The surface this binder covered on its target, a Toprim domain-containing protein from unclassified Candidatus Bathyarchaeota, was built from helices with neighbouring strands and loops. Leucines, valines and isoleucines made much of it greasy, with a tyrosine and several charged side chains among them.

The target sequence: MGVPIIVEGVNDLKALSKLNVRGDIILAKASGKTLLGLLREIEGRSKPEVILLLDFDRRGREWTRLLVENLERDRIKPNITYWRELRNLAGREVKDIEGLSTCVETLKRRVKRA

The starting design, a 64-residue minibinder: MSKAEKRAAYKAAKKDFKAQRKSYLAQIAATKASGKSKSDKKDAILLLKLLIVFGKPHLNAMKQ

The predicted pose of the binder on its target:
């Protein structure tokens, strides 16, 4: 398995599939999962890096910060490069990856019409 | 899939990503130079930038 990708929930997973993003996707907010449980899942992959693609709103930014701190403590590189790029491009319009998938489809239709 | 096959698939995907990004960047430049409205340019450029970014995590996730 390649570098794991962390998203919040199943709708974000489905949205990534629509955007042709495939890989080892871990759900941060599955039922009953704690922060410690999530960290154990990430550590169990035995990879030196993970990609974070959590929500862009205040709560998602707080979760991202918390995960970054814990992952760095565990010597796992938290890659937030793509999260930052997406947030900068569309974070004012959408709060999560699911909304971003919808935004992409809306833009495709507008560009086609123009 | 063998180790050699996995390496070849990653190299092919990386080459495809680079070609696609180059195409999208050229489309952004053409859009900026076009006579389209400000709103139409903004939409097209945002779409192309988003598509470029989403190619990155997929490629990175294929790394072994």
């Amino acid at each position: 398995m390649g570098v794991p990708i962390i998203v919040e929930g199943v709708n974000d997973l489905k949205a990534l599939s629509k955007l042709n993003v495939r890989g080892d996707i871990i759900l941060a907010k599955a039922s009953g999962k704690t922060l410690l449980g999530l960290l154990r899942e990430i550590e169990g992959r035995s990879k030196p890096e993970v990609i974070l693609l959590l929500d862009f709103d205040r709560r998602g930014r707080e979760w991202t910060r918390l995960l970054v701190e814990n992952l760095e403590r565990d010597r796992i590189k938290p890659n937030i490069t793509y999260w930052r790029e997406l947030r900068n491009l569309a974070g004012r319009e959408v709060k999560d990856i699911e909304g971003l998938s919808t935004c992409v489809e809306t833009l495709k239709r507008r560009v086609k019409r123009a | 899939m063998s180790k050699a096959e996995k390496r070849a698939a990653y190299k092919a995907a990386k080459k495809d990503f680079k070609a696609q990004r180059k195409s999208y960047l050229a489309q952004i430049a053409a859009t900026k130079a076009s006579g389209k409205s400000k709103s139409d340019k903004k939409d097209a450029i945002l779409l192309l930038k988003l598509l470029i970014v989403f190619g990155k995590p997929h490629l990175n996730a294929m790394k072994q």

All structures and binding outcomes here came from computer prediction, and none was measured.

The binder met the target with its second helix. Binder Leu46, Leu47 and Leu50 lay against a patch that included target Leu89, Val104 and Leu107, while binder Val53, Phe54 and Pro57 covered the region around target Val21, Tyr82 and Leu86. Salt bridges joined binder Asp43 to target Arg110 and binder Lys56 to target Glu85. Each candidate added one mutation to the template, meaning the best design so far, and was compared with it.

In the A61S candidate, predicted recognition of the target was intact. Binder Ala61 had only grazed the target around Val3 and Arg22, and serine added a hydrogen bond to the backbone of Arg22. A new polar bond may only repay the cost of shedding water, and the mutation was not kept.

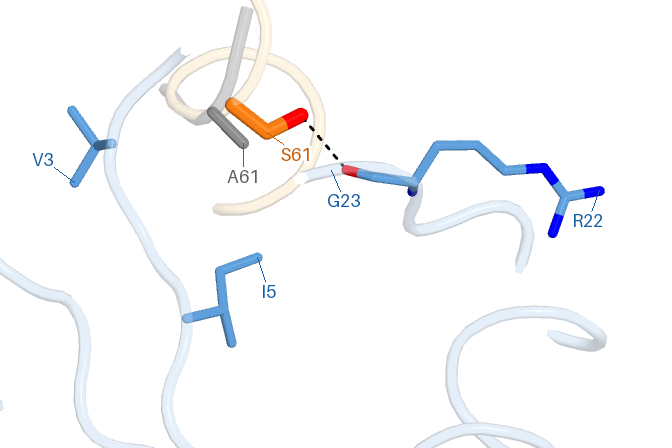
A61S near target Val3, Ile5 and Arg22, with the old side chain in gray, the new one in orange and target residues in blue. These views use one predicted model apiece and draw its polar contacts as dashes; a bond that most other predictions lack is treated as absent in the text.

The P57K candidate's affinity was estimated to be far lower than the template's. Lysine kept the proline's contacts with target Val21 and Tyr82 and reached on to Ile5 and Leu53, while binder Phe54 and His58 came off target Val21. Pushing a long, charged side chain among hydrophobic ones was the likely cost.

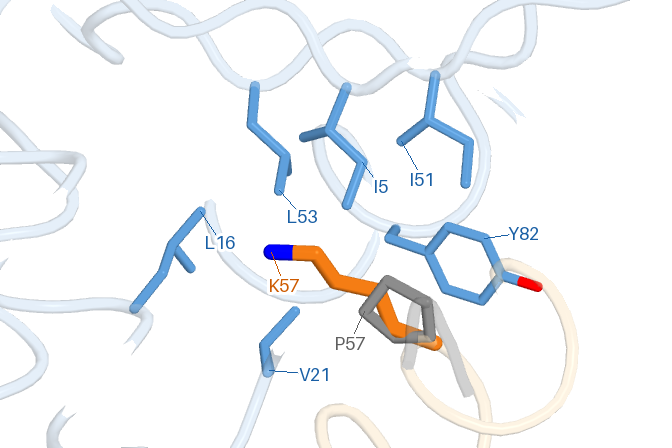
P57K with target Ile5, Val21, Leu53 and Tyr82.

With N60F included, the binder was expected to track the template closely. Binder Asn60 had hydrogen-bonded to target Tyr82, whereas phenylalanine leaned on target Asn20. Binder His58 took over the bond to the tyrosine, which may have offset the loss.

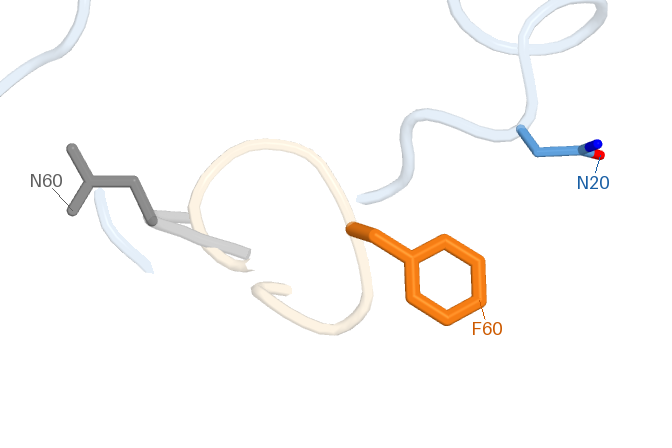
N60F beside target Asn20, with the old binder laid onto the new pose.

In the A44I candidate, modelled recognition was much poorer. Binder Ala44 had just brushed target Val111, and isoleucine pressed against it. The binder shifted, and its Pro57 left target Val21 and Tyr82. Added bulk at one spot may have disturbed the fit several turns along the helix.

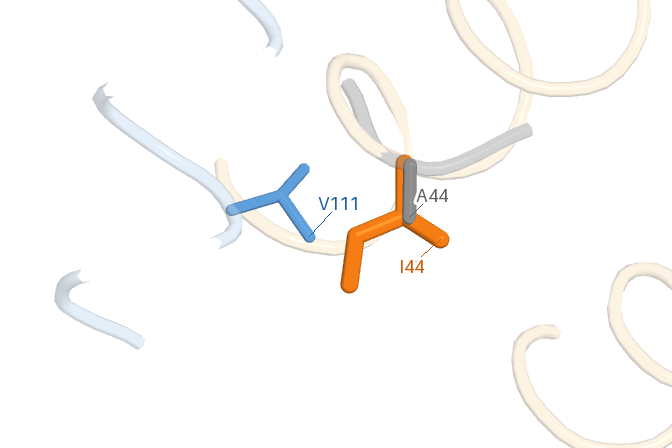
A44I beside target Val111.

The K49W candidate's estimated affinity was lower than the template's. Tryptophan rested on target Leu89, as the lysine had, but the binder moved: its Pro57 lost target Val21 and Tyr82, and its His58 picked up target Ile51 and Tyr82. The broad ring was perhaps hard to fit in the original arrangement.

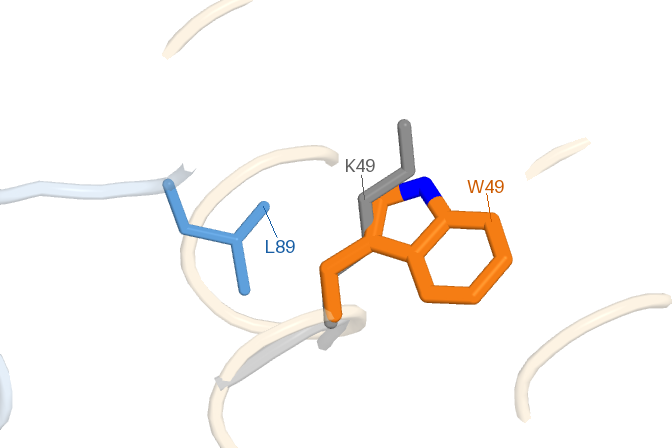
K49W next to target Leu89.

Carrying K49G, the binder was predicted to underperform the template badly. Glycine hardly reached target Leu89, and binder His58 lost its hydrogen bond to the backbone of target Arg22. The lysine's hydrocarbon stem had probably supplied useful packing, and glycine also tends to loosen a helix.

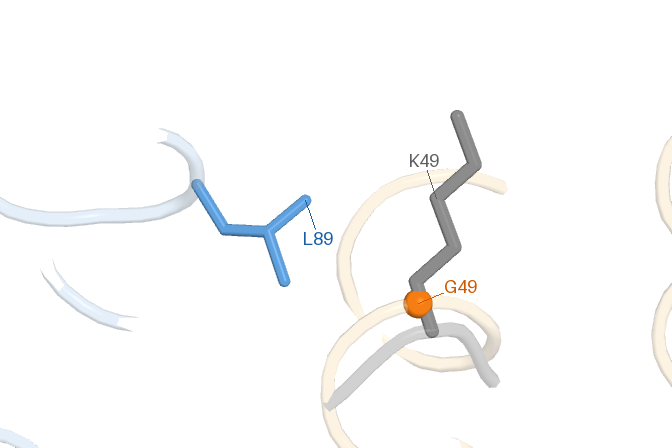
K49G next to target Leu89.

In the D40Q candidate, computed recognition was essentially unchanged. Aspartate and glutamine both sat against Ala114 at the end of the target chain, suggesting that this contact did not need a negative charge.

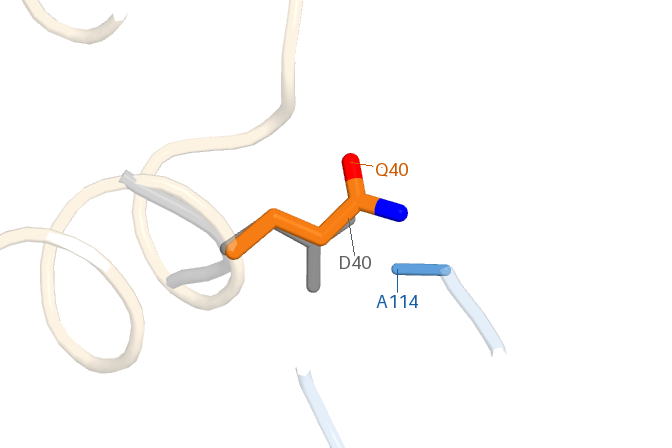
D40Q beside target Ala114.

The L47A candidate's affinity was estimated to fall far below the template's. Binder Leu47 had spanned target Leu107, Lys108 and Val111, but alanine reached only Leu107. New contacts elsewhere, such as binder Leu51 against target Val104, apparently could not replace that hydrophobic coverage.

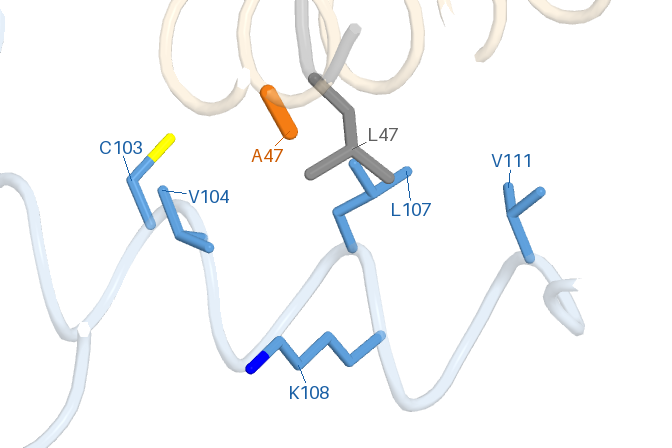
L47A with target Val104, Leu107, Lys108 and Val111.

With L50H in place, the binder was expected to underperform the template. Histidine retained the leucine's contacts with target Leu89 and Val104 and added Leu100. Those greasy side chains offer no hydrogen-bond partners for its ring nitrogens, so burying it was probably unfavorable.

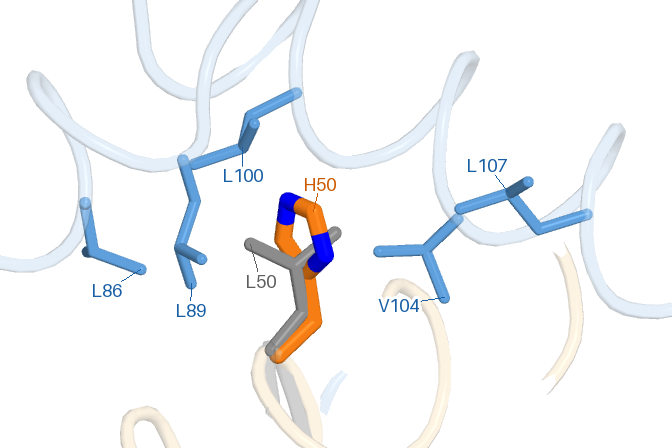
L50H among target Leu89, Leu100 and Val104.

In the V53K candidate, predicted recognition was poorer. Binder Val53 had nestled against target Tyr82, Glu85 and Leu86. Lysine gave up the tyrosine and formed a salt bridge with Glu85, while binder Lys56 lost its own bridge to that glutamate. The mutation seemed to sacrifice packing merely to move an existing charge pair.

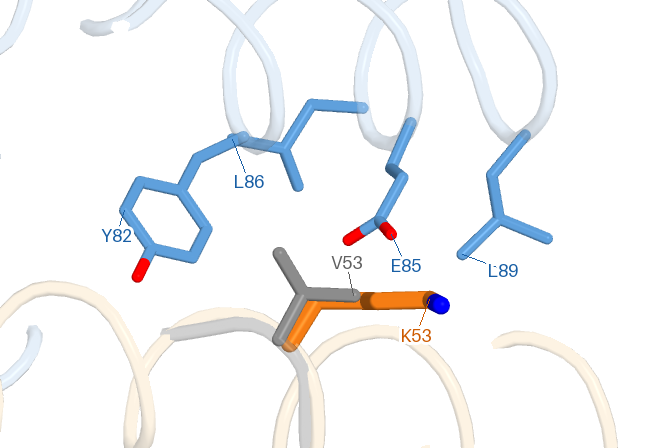
V53K with target Tyr82, Glu85 and Leu86.

The K56H candidate's estimated affinity was close to the template's. Histidine stayed against target Tyr82 and hydrogen-bonded to it, replacing the lysine's salt bridge to target Glu85. The binder shifted, bringing its His58 onto the tyrosine too, and the gains and losses appeared to balance.

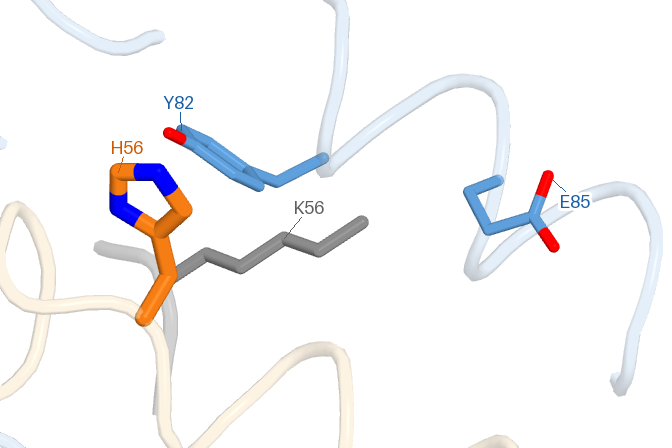
K56H beside target Tyr82 and Glu85.

With L50F, the binder was predicted to bind more weakly than the template. Phenylalanine touched target Leu86, Ala90, Leu100 and Leu107 as well as the leucine's partners, Leu89 and Val104. However, the binder moved, and its Val53 lost target Tyr82 and Glu85. The ring seemed to win its contacts at its neighbours' expense. The starting design remained the template.

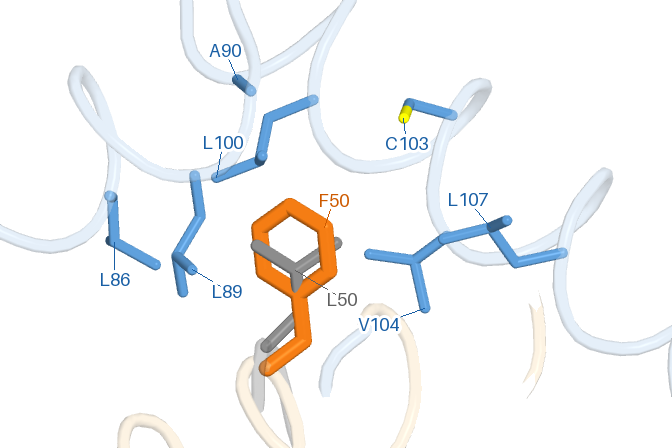
L50F among target Leu86, Leu89, Ala90, Leu100, Val104 and Leu107.

In the F54L candidate, predicted recognition was better. Leucine held on to target Leu19 and Leu86 but dropped the phenylalanine's contacts with Val21 and Leu100. Farther along, binder Asn60 gained a hydrogen bond to target Glu49 and packing against target Tyr82, and binder Ala61 made a backbone-to-backbone hydrogen bond with target Val3. The smaller side chain may have let the end of the helix settle more comfortably. F54L was carried forward in the new template.

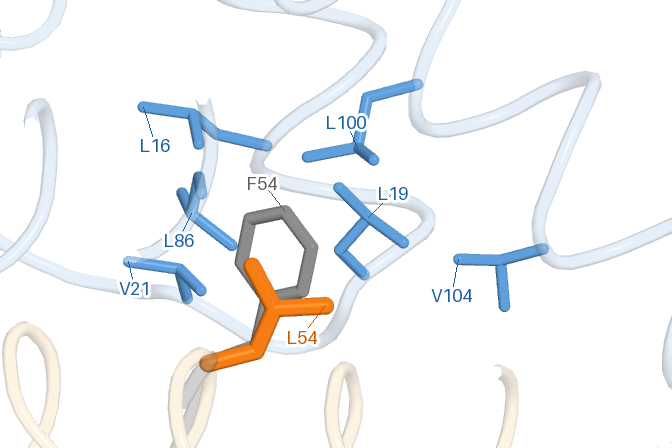
F54L with target Leu19, Val21, Leu86 and Leu100.

The K49R candidate's affinity was estimated to be near that of this new template. Arginine lay against target Leu89 just as lysine had, and its similarly long stem probably did the same job.

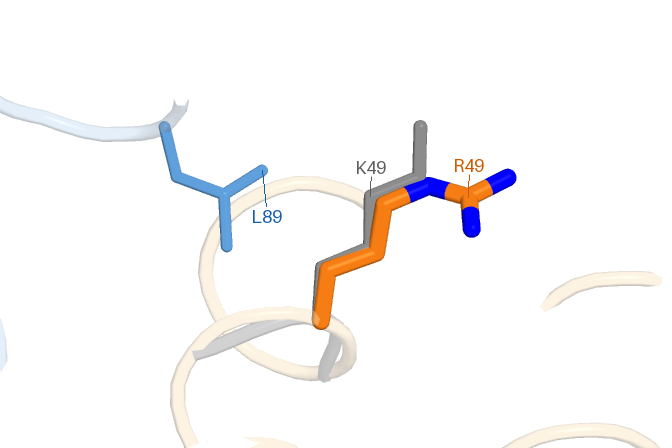
K49R next to target Leu89.

With D40T added, the binder was expected to keep pace with the template. Threonine preserved the contact with target Ala114, and although binder Pro57 slipped off target Val21, there was little apparent cost. Like glutamine earlier, it pointed to a tolerant position.

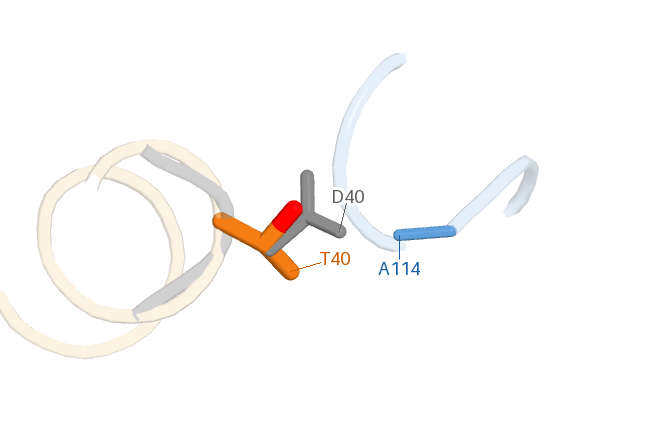
D40T beside target Ala114.

In the K49I candidate, modelled recognition held steady. Isoleucine maintained the packing against target Leu89, while binder Pro57 again lost target Val21. Since an uncharged residue could stand in for lysine, the nonpolar contact probably mattered more than the charge.

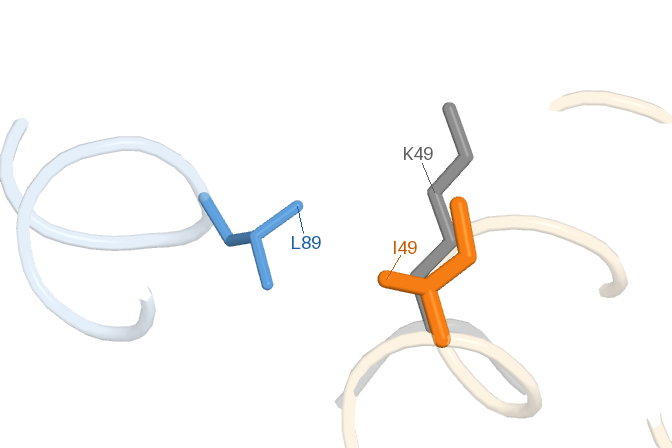
K49I next to target Leu89.

The A44V candidate's estimated affinity was about the same as the template's. Valine closed the alanine's gap to target Val111 without the shift seen with isoleucine. Its smaller size may explain the difference, although the two were tried on different templates. F54L was still the only mutation retained.

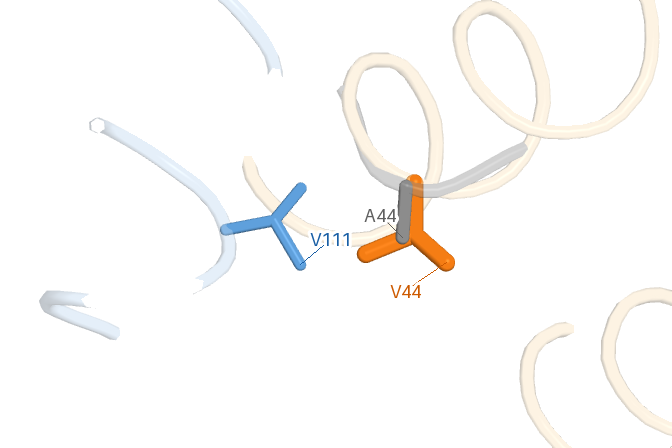
A44V beside target Val111.

With P57T included, the binder was predicted to outbind the template. Threonine kept the proline's contact with target Tyr82 and released target Val21, which binder Leu54 picked up. Binder Asn60 lost its hydrogen bond to the tyrosine. These exchanges do not clearly explain the gain, but replacing proline restores a backbone NH and may have eased strain in the helix without the length and charge of lysine. P57T was kept.

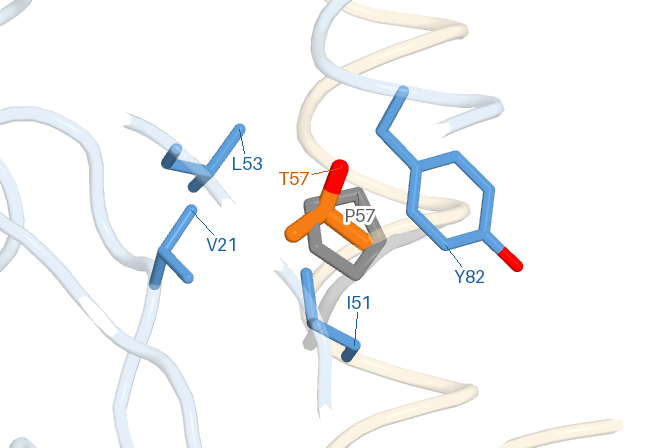
P57T with target Val21, Ile51, Leu53 and Tyr82.

The best design overall combined F54L and P57T. It was predicted to bind far better than the starting design, and its interface was modelled with confidence.

The final sequence: MSKAEKRAAYKAAKKDFKAQRKSYLAQIAATKASGKSKSDKKDAILLLKLLIVLGKTHLNAMKQ

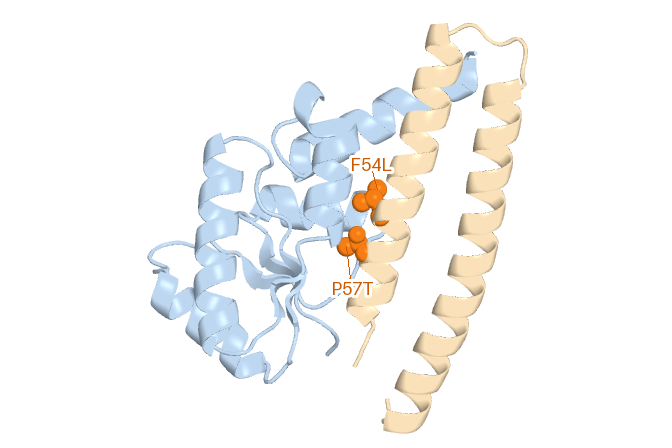
The whole final complex, with the target in pale blue, the binder in pale orange and the side chains changed by F54L and P57T as orange spheres.

For this target, the predictions favored a helix with a face of medium-sized aliphatic side chains. Binder Leu47, Leu50, Val53 and Leu54 carried the core, alongside the untested Leu46. Leucine fared better than alanine at 47, histidine at 50 and phenylalanine at both 50 and 54, so fit appeared to matter more than bulk. Binder position 49 needed enough side chain to cover target Leu89, and lysine, arginine and isoleucine all served. At binder position 57, compact, uncharged threonine was preferred against target Tyr82.

Around that core, the favored design had salt bridges to target Arg110 and Glu85 and hydrogen bonds from its C-terminal end to target Val3, Arg22, Lys47 and Glu49. Binder positions 40, 56, 60 and 61 accepted the substitutions tried without clear benefit. The predictions argued against lysine at binder positions 53 and 57, glycine or tryptophan at 49, and, at least on the starting design, isoleucine at 44.